# Mutating a nanobody against an XRE family transcriptional regulator

The target is a bacterial transcriptional regulator of the XRE family.

Target sequence, possibly a single domain: MRKSISDSITKTVRDLNKSGLVDDITLRNIEKLCLPEVKDYSPKKITEIRKRFNLSQAALASVFNISTSTVQKWEQGNKKPTGASRKLLDIMERKGLEALM

Starting nanobody, numbered sequentially along the chain: QVQLQESGGGLVQAGGSLRLSCTASGRTSSLKQMGWFRQAPGKEREFVATVVLIRGITDYADSVKGRFTISRDNAKNTVYLQMNSLKPEDTAVYYCAAARRLVFGAEEGYDYWGQGTQVTVSS

The two are predicted to dock like this:
């Protein structure tokens, strides 16, 4: 579900809940469906994104301002990207590398 | 139009060092990356090193990591390739290249090319 549509639906249902027209269980269920998808980045997906932009692991680390060993661990599956890094991967994937510069 | 002028090539013994320079002239404000490629006799041209001009982010071919360093001087529109611990396998014509987009090692993305400078590393 696209974020802008998801935000609109969630706001509407919260307003209805405040007015008593939608119960708490219904609100909670709709919010679960409309939460922005937190993308899980598999090791393979991270490698695919990096190579799409012709970056070494060291260059990706420099763009994200993290250590090269952190990128290596992501691609080995020994560590998962955290909140800020997941956002940066999302921006890079959807809008390209120049959006991070 | 952008013109690239390389200098600093030559003959050096294995284990030695050279520093290549490349100066850009013309509409240089459009450039986002500059880098170096090389072509040995009978081989395809290969990526060596690149630098993102605004942020100084660098990348290198695996074969030169730890031995070569790219740097830039934006005030002079110049990039340098410091080549240390040279090997006979580094013998090639070295080309400066510049791009208007962030392309890193993707040769096809480089818009402007120098004429090349010969580096020869003897045993």
């Amino acid at each position: 579900m696209r974020k802008s549509i998801s935000d609109s639906i969630t706001k509407t249902v919260r307003d209805l809940n405040k007015s008593g027209l939608v119960d708490d269980i219904t609100l909670r269920n709709i919010e679960k469906l409309c939460l922005p998808e937190v993308k899980d980045y598999s090791p393979k997906k991270i490698t695919e994104i990096r190579k799409r932009f012709n970056l070494s692991q060291a260059a990706l680390a420099s763009v994200f301002n993290i250590s090269t060993s952190t990128v290596q661990k992501w691609e080995q599956g020994n560590k998962k990207p955290t909140g800020a890094s997941r956002k940066l991967l999302d921006i890079m994937e959807r809008k390209g590398l120049e959006a991070l510069m | 139009q952008v013109q690239l002028q390389e200098s600093g090539g030559g003959l050096v013994q294995a284990g030695g060092s050279l520093r290549l320079s490349c100066t850009a002239s013309g509409r240089t404000s459009s450039l986002k990356q500059m880098g170096w490629f090389r072509q040995a006799p009978g081989k395809e041209r290969e990526f060596v090193a690149t630098v993102v001009l605004i942020r100084g982010i660098t990348d290198y071919a695996d074969s030169v990591k730890g031995r070569f360093t790219i740097s830039r001087d934006n005030a002079k529109n110049t990039v340098y390739l410091q080549m240390n611990s040279l090997k006979p396998e580094d013998t090639a014509v070295y080309y400066c290249a510049a791009a208007r987009r962030l392309v890193f090692g993707a040769e096809e993305g480089y818009d402007y090319w120098g004429q090349g400078t010969q580096v020869t590393v003897s045993s």

All structures and binding effects described here are predicted, and nothing has been measured.

## Trial 1: K32R/R55Y

The binder's Lys32, in CDR1, forms a salt bridge with target Glu98. Its Arg55, in CDR2, hydrogen-bonds to the target's Leu100 backbone and rests against Met101. Replacing both is computed to be unfavorable, and no reliable pose emerges. Tyrosine may be a poor substitute for arginine's flexible hydrogen-bond donors, but either mutation could be responsible.

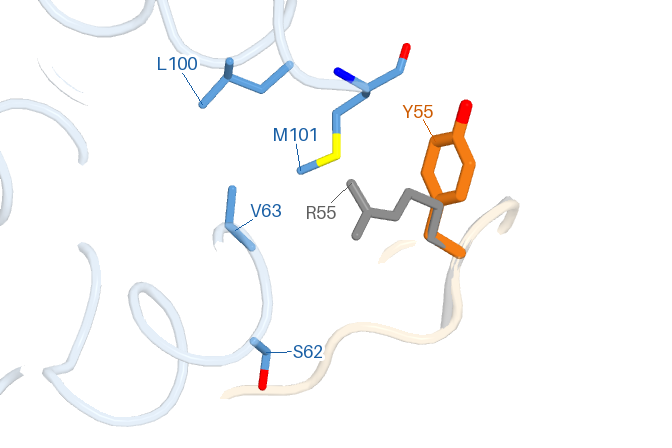
R55Y is overlaid on the earlier pose, with the old side chain gray, the new one orange, and target Ser62, Val63, Leu100 and Met101 blue. Each close-up shows one of several predicted models, with close polar atoms joined by dashes; the description keeps to bonds found in a majority of the models.

## Trial 2: F104D/G105D

In CDR3, Phe104 lies against target Leu55, Ala59 and Leu97, while Gly105 grazes target Asn54. Two aspartates here are computed to be unfavorable, leaving the binder's placement uncertain. Burying charge against a hydrophobic patch is a plausible cost.

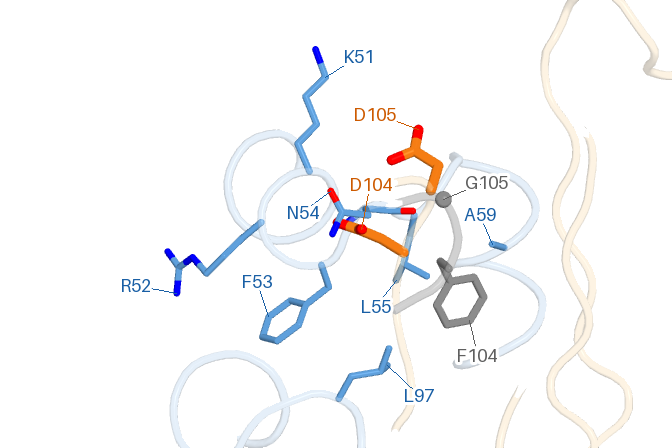
F104D/G105D is overlaid on the earlier pose near target Asn54, Leu55, Ala59 and Leu97.

## Trial 3: G105R

Binder Gly105, with its faint contact to target Asn54, now changes alone. The mutation is computed to be favorable and is carried forward. Arg105 only brushes target Asn54 and Ser56, so the contacts do not explain the gain.

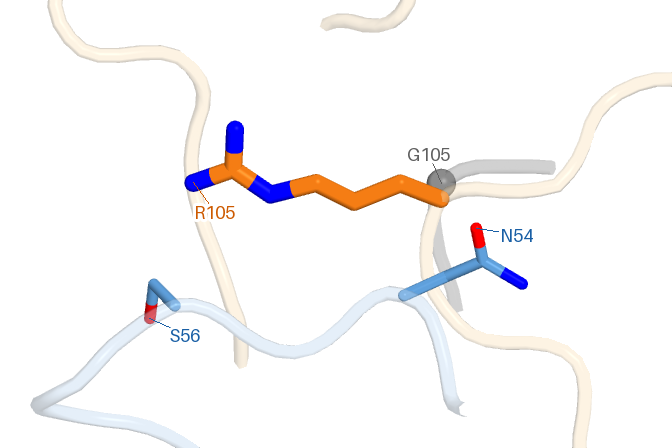
G105R is shown beside target Asn54 and Ser56.

## Trial 4: F104I

In the best design so far, Phe104 contacts target Asn54, Leu55, Ala59 and Leu97. Isoleucine is computed to be strongly unfavorable and gives no dependable pose. Hydrophobicity alone seems insufficient, perhaps because a shorter, branched side chain cannot cover what the flat ring does.

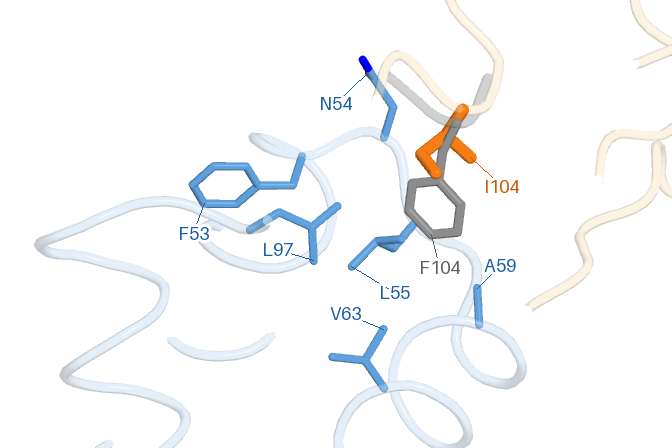
F104I is shown among target Phe53, Asn54, Leu55, Ala59, Val63 and Leu97.

## Trial 5: I57V

Ile57, in CDR2, sits against target Ser62, Val63 and Met101. Trimming it by one carbon is computed to be unfavorable. Val57 only skims those residues and target Ala59, suggesting that isoleucine's extra reach helps fill the space.

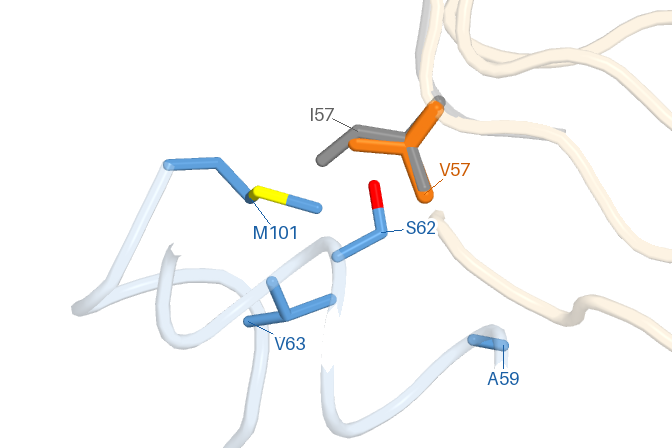
I57V is shown with target Ala59, Ser62, Val63 and Met101.

## Trial 6: I57L/D59V

This pair reshapes binder Ile57, which meets target Ser62, Val63 and Met101. It also replaces binder Asp59, which hydrogen-bonds to the backbone and side chain of target Ser56 and touches target Ala59. The result is computed to be strongly unfavorable, with no trustworthy pose. Valine cannot make aspartate's hydrogen bonds and leucine may fit differently, but their effects cannot be separated.

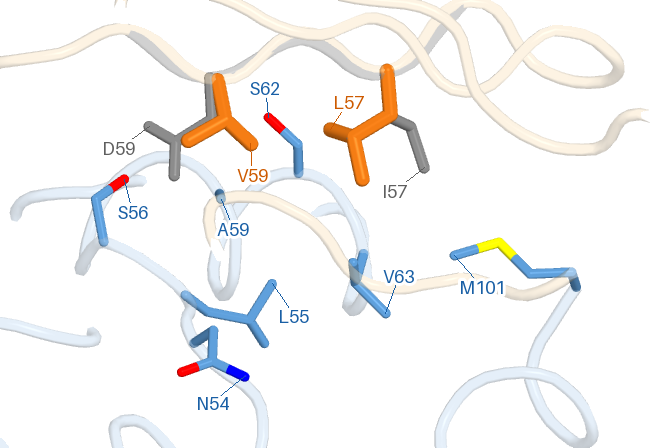
I57L/D59V is overlaid on the earlier pose near target Ser56, Ala59, Ser62, Val63 and Met101.

## Trial 7: A106G

Ala106, in CDR3, rests on target Asn54. Removing its methyl group is computed to be favorable, so A106G joins G105R in the best design so far. Gly106 hardly reaches Asn54, but binder Arg105 gains a backbone-to-backbone hydrogen bond with it. Glycine's flexibility may let the loop settle into that geometry.

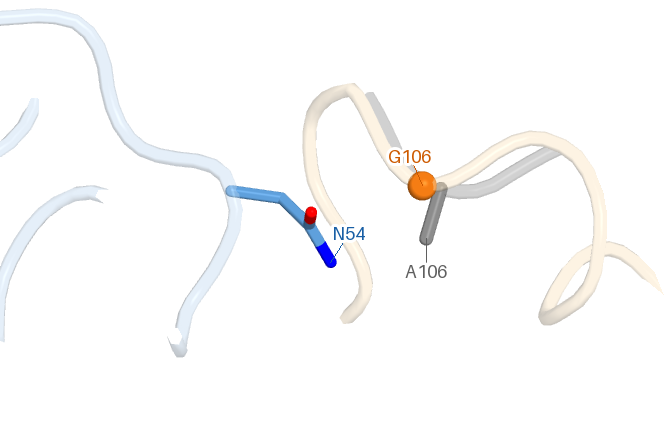
A106G is shown next to target Asn54.

## Trial 8: L102E/G106A

Leu102, in CDR3, contacts target Leu97, Glu98 and Met101, and its backbone hydrogen-bonds to Glu98. Binder Gly106 lightly touches target Asn54. Together the mutations are computed to be strongly unfavorable, and the pose becomes uncertain. Restoring alanine undoes the previous gain, but earlier designs dock with Ala106. The likelier main problem is repulsion between the new glutamate and target Glu98.

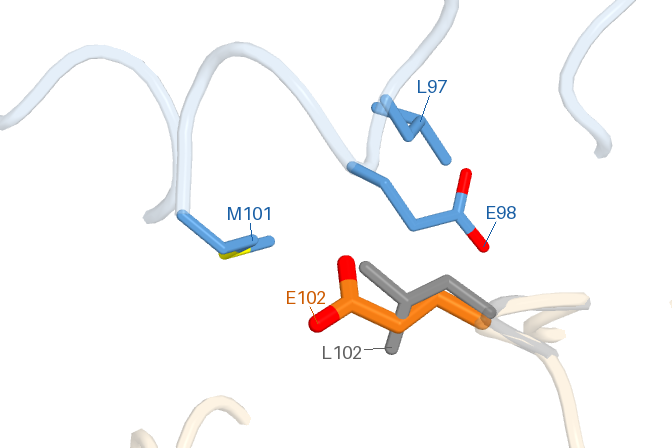
L102E is overlaid on the earlier pose beside target Leu97, Glu98 and Met101.

## Trial 9: L53R

Leu53, in CDR2, has no consistent contact with the target. Arginine is computed to be roughly neutral and is not kept. It finds no steady partner either, and although binder Arg55 gains hydrogen bonds to the backbones of target Ser62 and Val63, they bring no clear benefit.

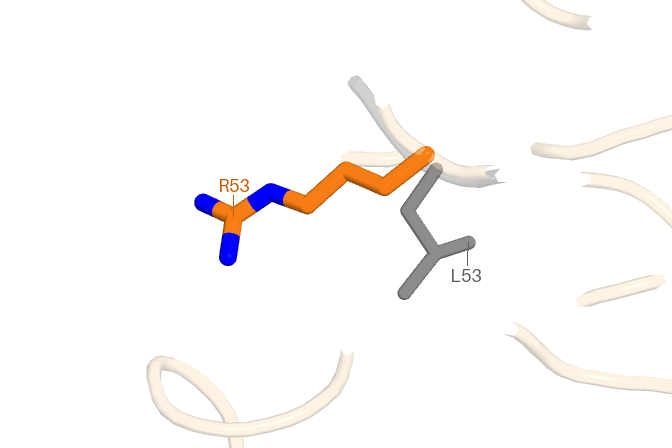
L53R is shown with no target residue close enough to draw.

## Trial 10: F104Y

This mutation adds a hydroxyl to binder Phe104, whose ring meets target Asn54, Leu55, Ala59 and Leu97. The addition is computed to be strongly unfavorable, and the binder cannot be placed with confidence. Taken with F104I, this suggests a snug site that suits phenylalanine's shape and offers a hydroxyl no room or no partner.

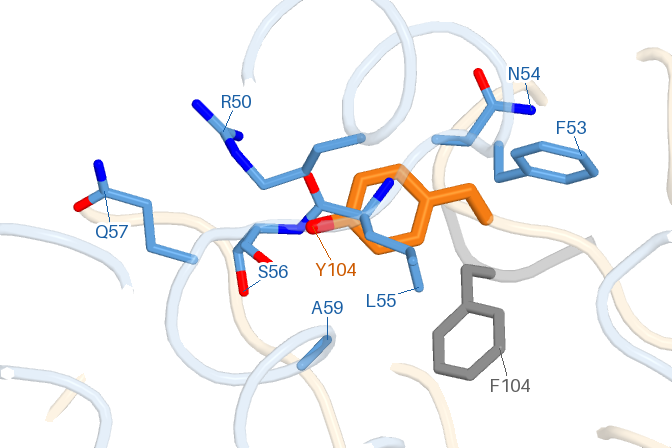
F104Y is overlaid on the earlier pose near target Phe53, Asn54, Leu55, Ser56 and Ala59.

## Trial 11: V52T

Val52, in CDR2, makes no lasting target contact. Threonine, similar in shape but polar, is computed to be about neutral, so valine stays. Thr52 touches target Met101 and binder Arg55 gains a hydrogen bond to the target's Ser62 backbone, apparently with little net effect.

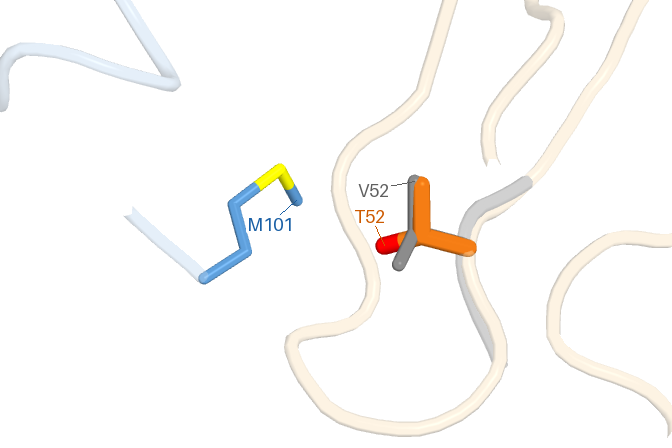
V52T is shown beside target Met101.

## Trial 12: Q33L

Gln33, in CDR1, has no regular partner on the target. Swapping it for leucine is computed to make little difference, and the mutation is dropped. Leu33 also lacks steady contact, which may explain the tolerance, although the backbone of binder Val103 gains a hydrogen bond to target Asn54.

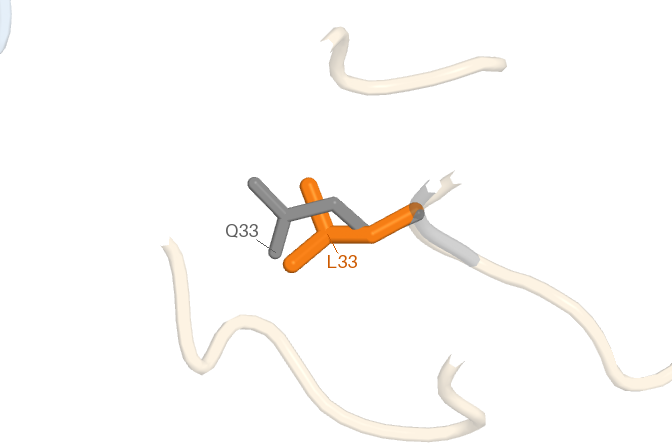
Q33L is shown with no target residue within drawing range.

## Trial 13: L31T/L102N

Leu31, in CDR1, makes no steady target contact. Binder Leu102 lies against target Leu97, Glu98 and Met101, with its backbone hydrogen-bonded to Glu98. Making both positions polar is computed to be favorable, and both mutations are kept.

Thr31 remains without a partner. Asn102 gives up Leu97 but retains the other contacts and adds a side-chain hydrogen bond to Glu98. Target Met101 now meets binder Val52 and Phe104 in place of Arg55 and Ile57. Binder Arg55 also gains a hydrogen bond to the target's Val63 backbone, while Phe104 leaves target Asn54. A neutral donor plausibly suits Glu98 better than leucine or glutamate does, though L31T may contribute too.

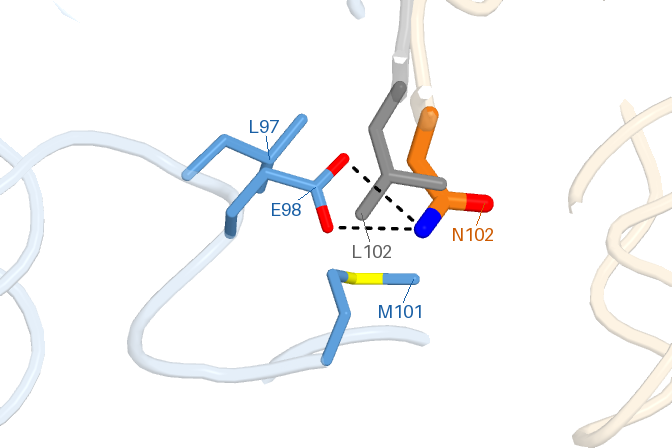
L102N is shown with target Leu97, Glu98 and Met101.

## Trial 14: V103T/R105T

In CDR3, Val103 grazes target Phe53 and Asn54, while Arg105 leans on Asn54 and shares a backbone-to-backbone hydrogen bond with it. Threonine at both positions is computed to be unfavorable. Thr103 hydrogen-bonds to Asn54 through its own backbone, Thr105 bonds to the Asn54 backbone, and binder Phe104 touches Asn54 again. These contacts may fail to make up for the lost pairing of backbones, but the cause is unclear.

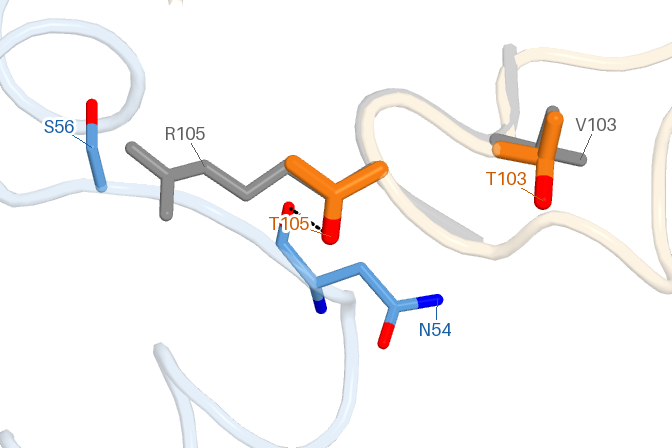
V103T/R105T is shown near target Asn54 and Ser56.

## Trial 15: V52T/E108G

Binder Val52 now touches target Met101, whereas Glu108, in CDR3, has no steady target contact. The pair is computed to be favorable and is carried forward. Thr52 keeps the Met101 contact, and binder Arg55 settles against target Val63 and Met101. V52T alone is neutral in trial 11, hinting that lost charge or added flexibility at position 108 matters. The surrounding design has changed since then, however, so neither mutation can take the credit.

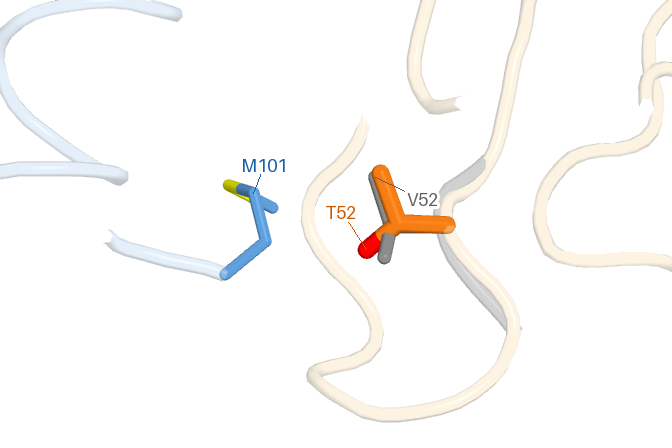
V52T is shown next to target Met101.

## Trial 16: R55Q/D59L

Binder Arg55 now hydrogen-bonds to the backbones of target Ser62, Val63 and Leu100 and lies against Val63 and Met101. Binder Asp59 bonds to target Ser56 and touches target Ala59. Replacing both is computed to be strongly unfavorable, with no reliable pose. The likely cost is lost hydrogen bonding, since glutamine has less reach and fewer donors than arginine, and leucine's side chain forms no such bonds.

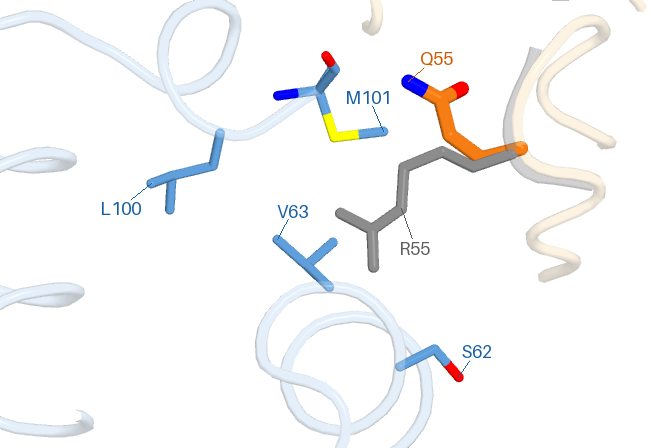
R55Q is overlaid on the earlier pose near target Ser62, Val63, Leu100 and Met101.

## The final design and what the target wants

The best design overall carries L31T/V52T/L102N/G105R/A106G/E108G. It is computed to be far more favorable than the start, with a confidently predicted interface.

Final sequence: QVQLQESGGGLVQAGGSLRLSCTASGRTSSTKQMGWFRQAPGKEREFVATVTLIRGITDYADSVKGRFTISRDNAKNTVYLQMNSLKPEDTAVYYCAAARRNVFRGEGGYDYWGQGTQVTVSS

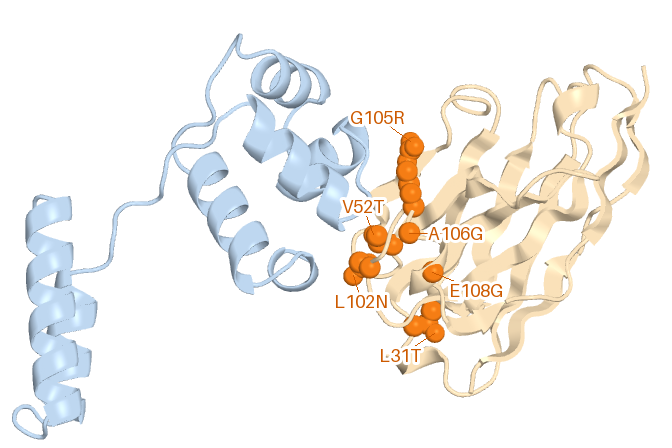
The final complex shows the target in pale blue and the binder in pale orange, with side chains that differ from the start as orange spheres.

In CDR3, the predictions favor phenylalanine at binder position 104, covering target Leu55, Ala59, Leu97 and Met101. They also favor Arg105 followed by a flexible Gly106, with the loop's backbone bonded to target Asn54. Target Glu98 is best served by the design that pairs a neutral donor, binder Asn102, with the salt bridge from binder Lys32.

In CDR2, the favored arrangement has a long donor, Arg55, reaching the target's backbone at Ser62, Val63 and Leu100. Binder Ile57 supplies hydrophobic bulk against target Ser62 and Val63, and binder Asp59 accepts a hydrogen bond from target Ser56. The evidence for binder positions 32, 55, 59 and 102 comes from paired mutations and is less direct.

The predictions argue against isoleucine or tyrosine at 104 and a shorter side chain at 57. They also disfavor designs that put acids beside target Glu98 or the hydrophobic patch, or that give up the hydrogen bonds of binder Arg55 and Asp59.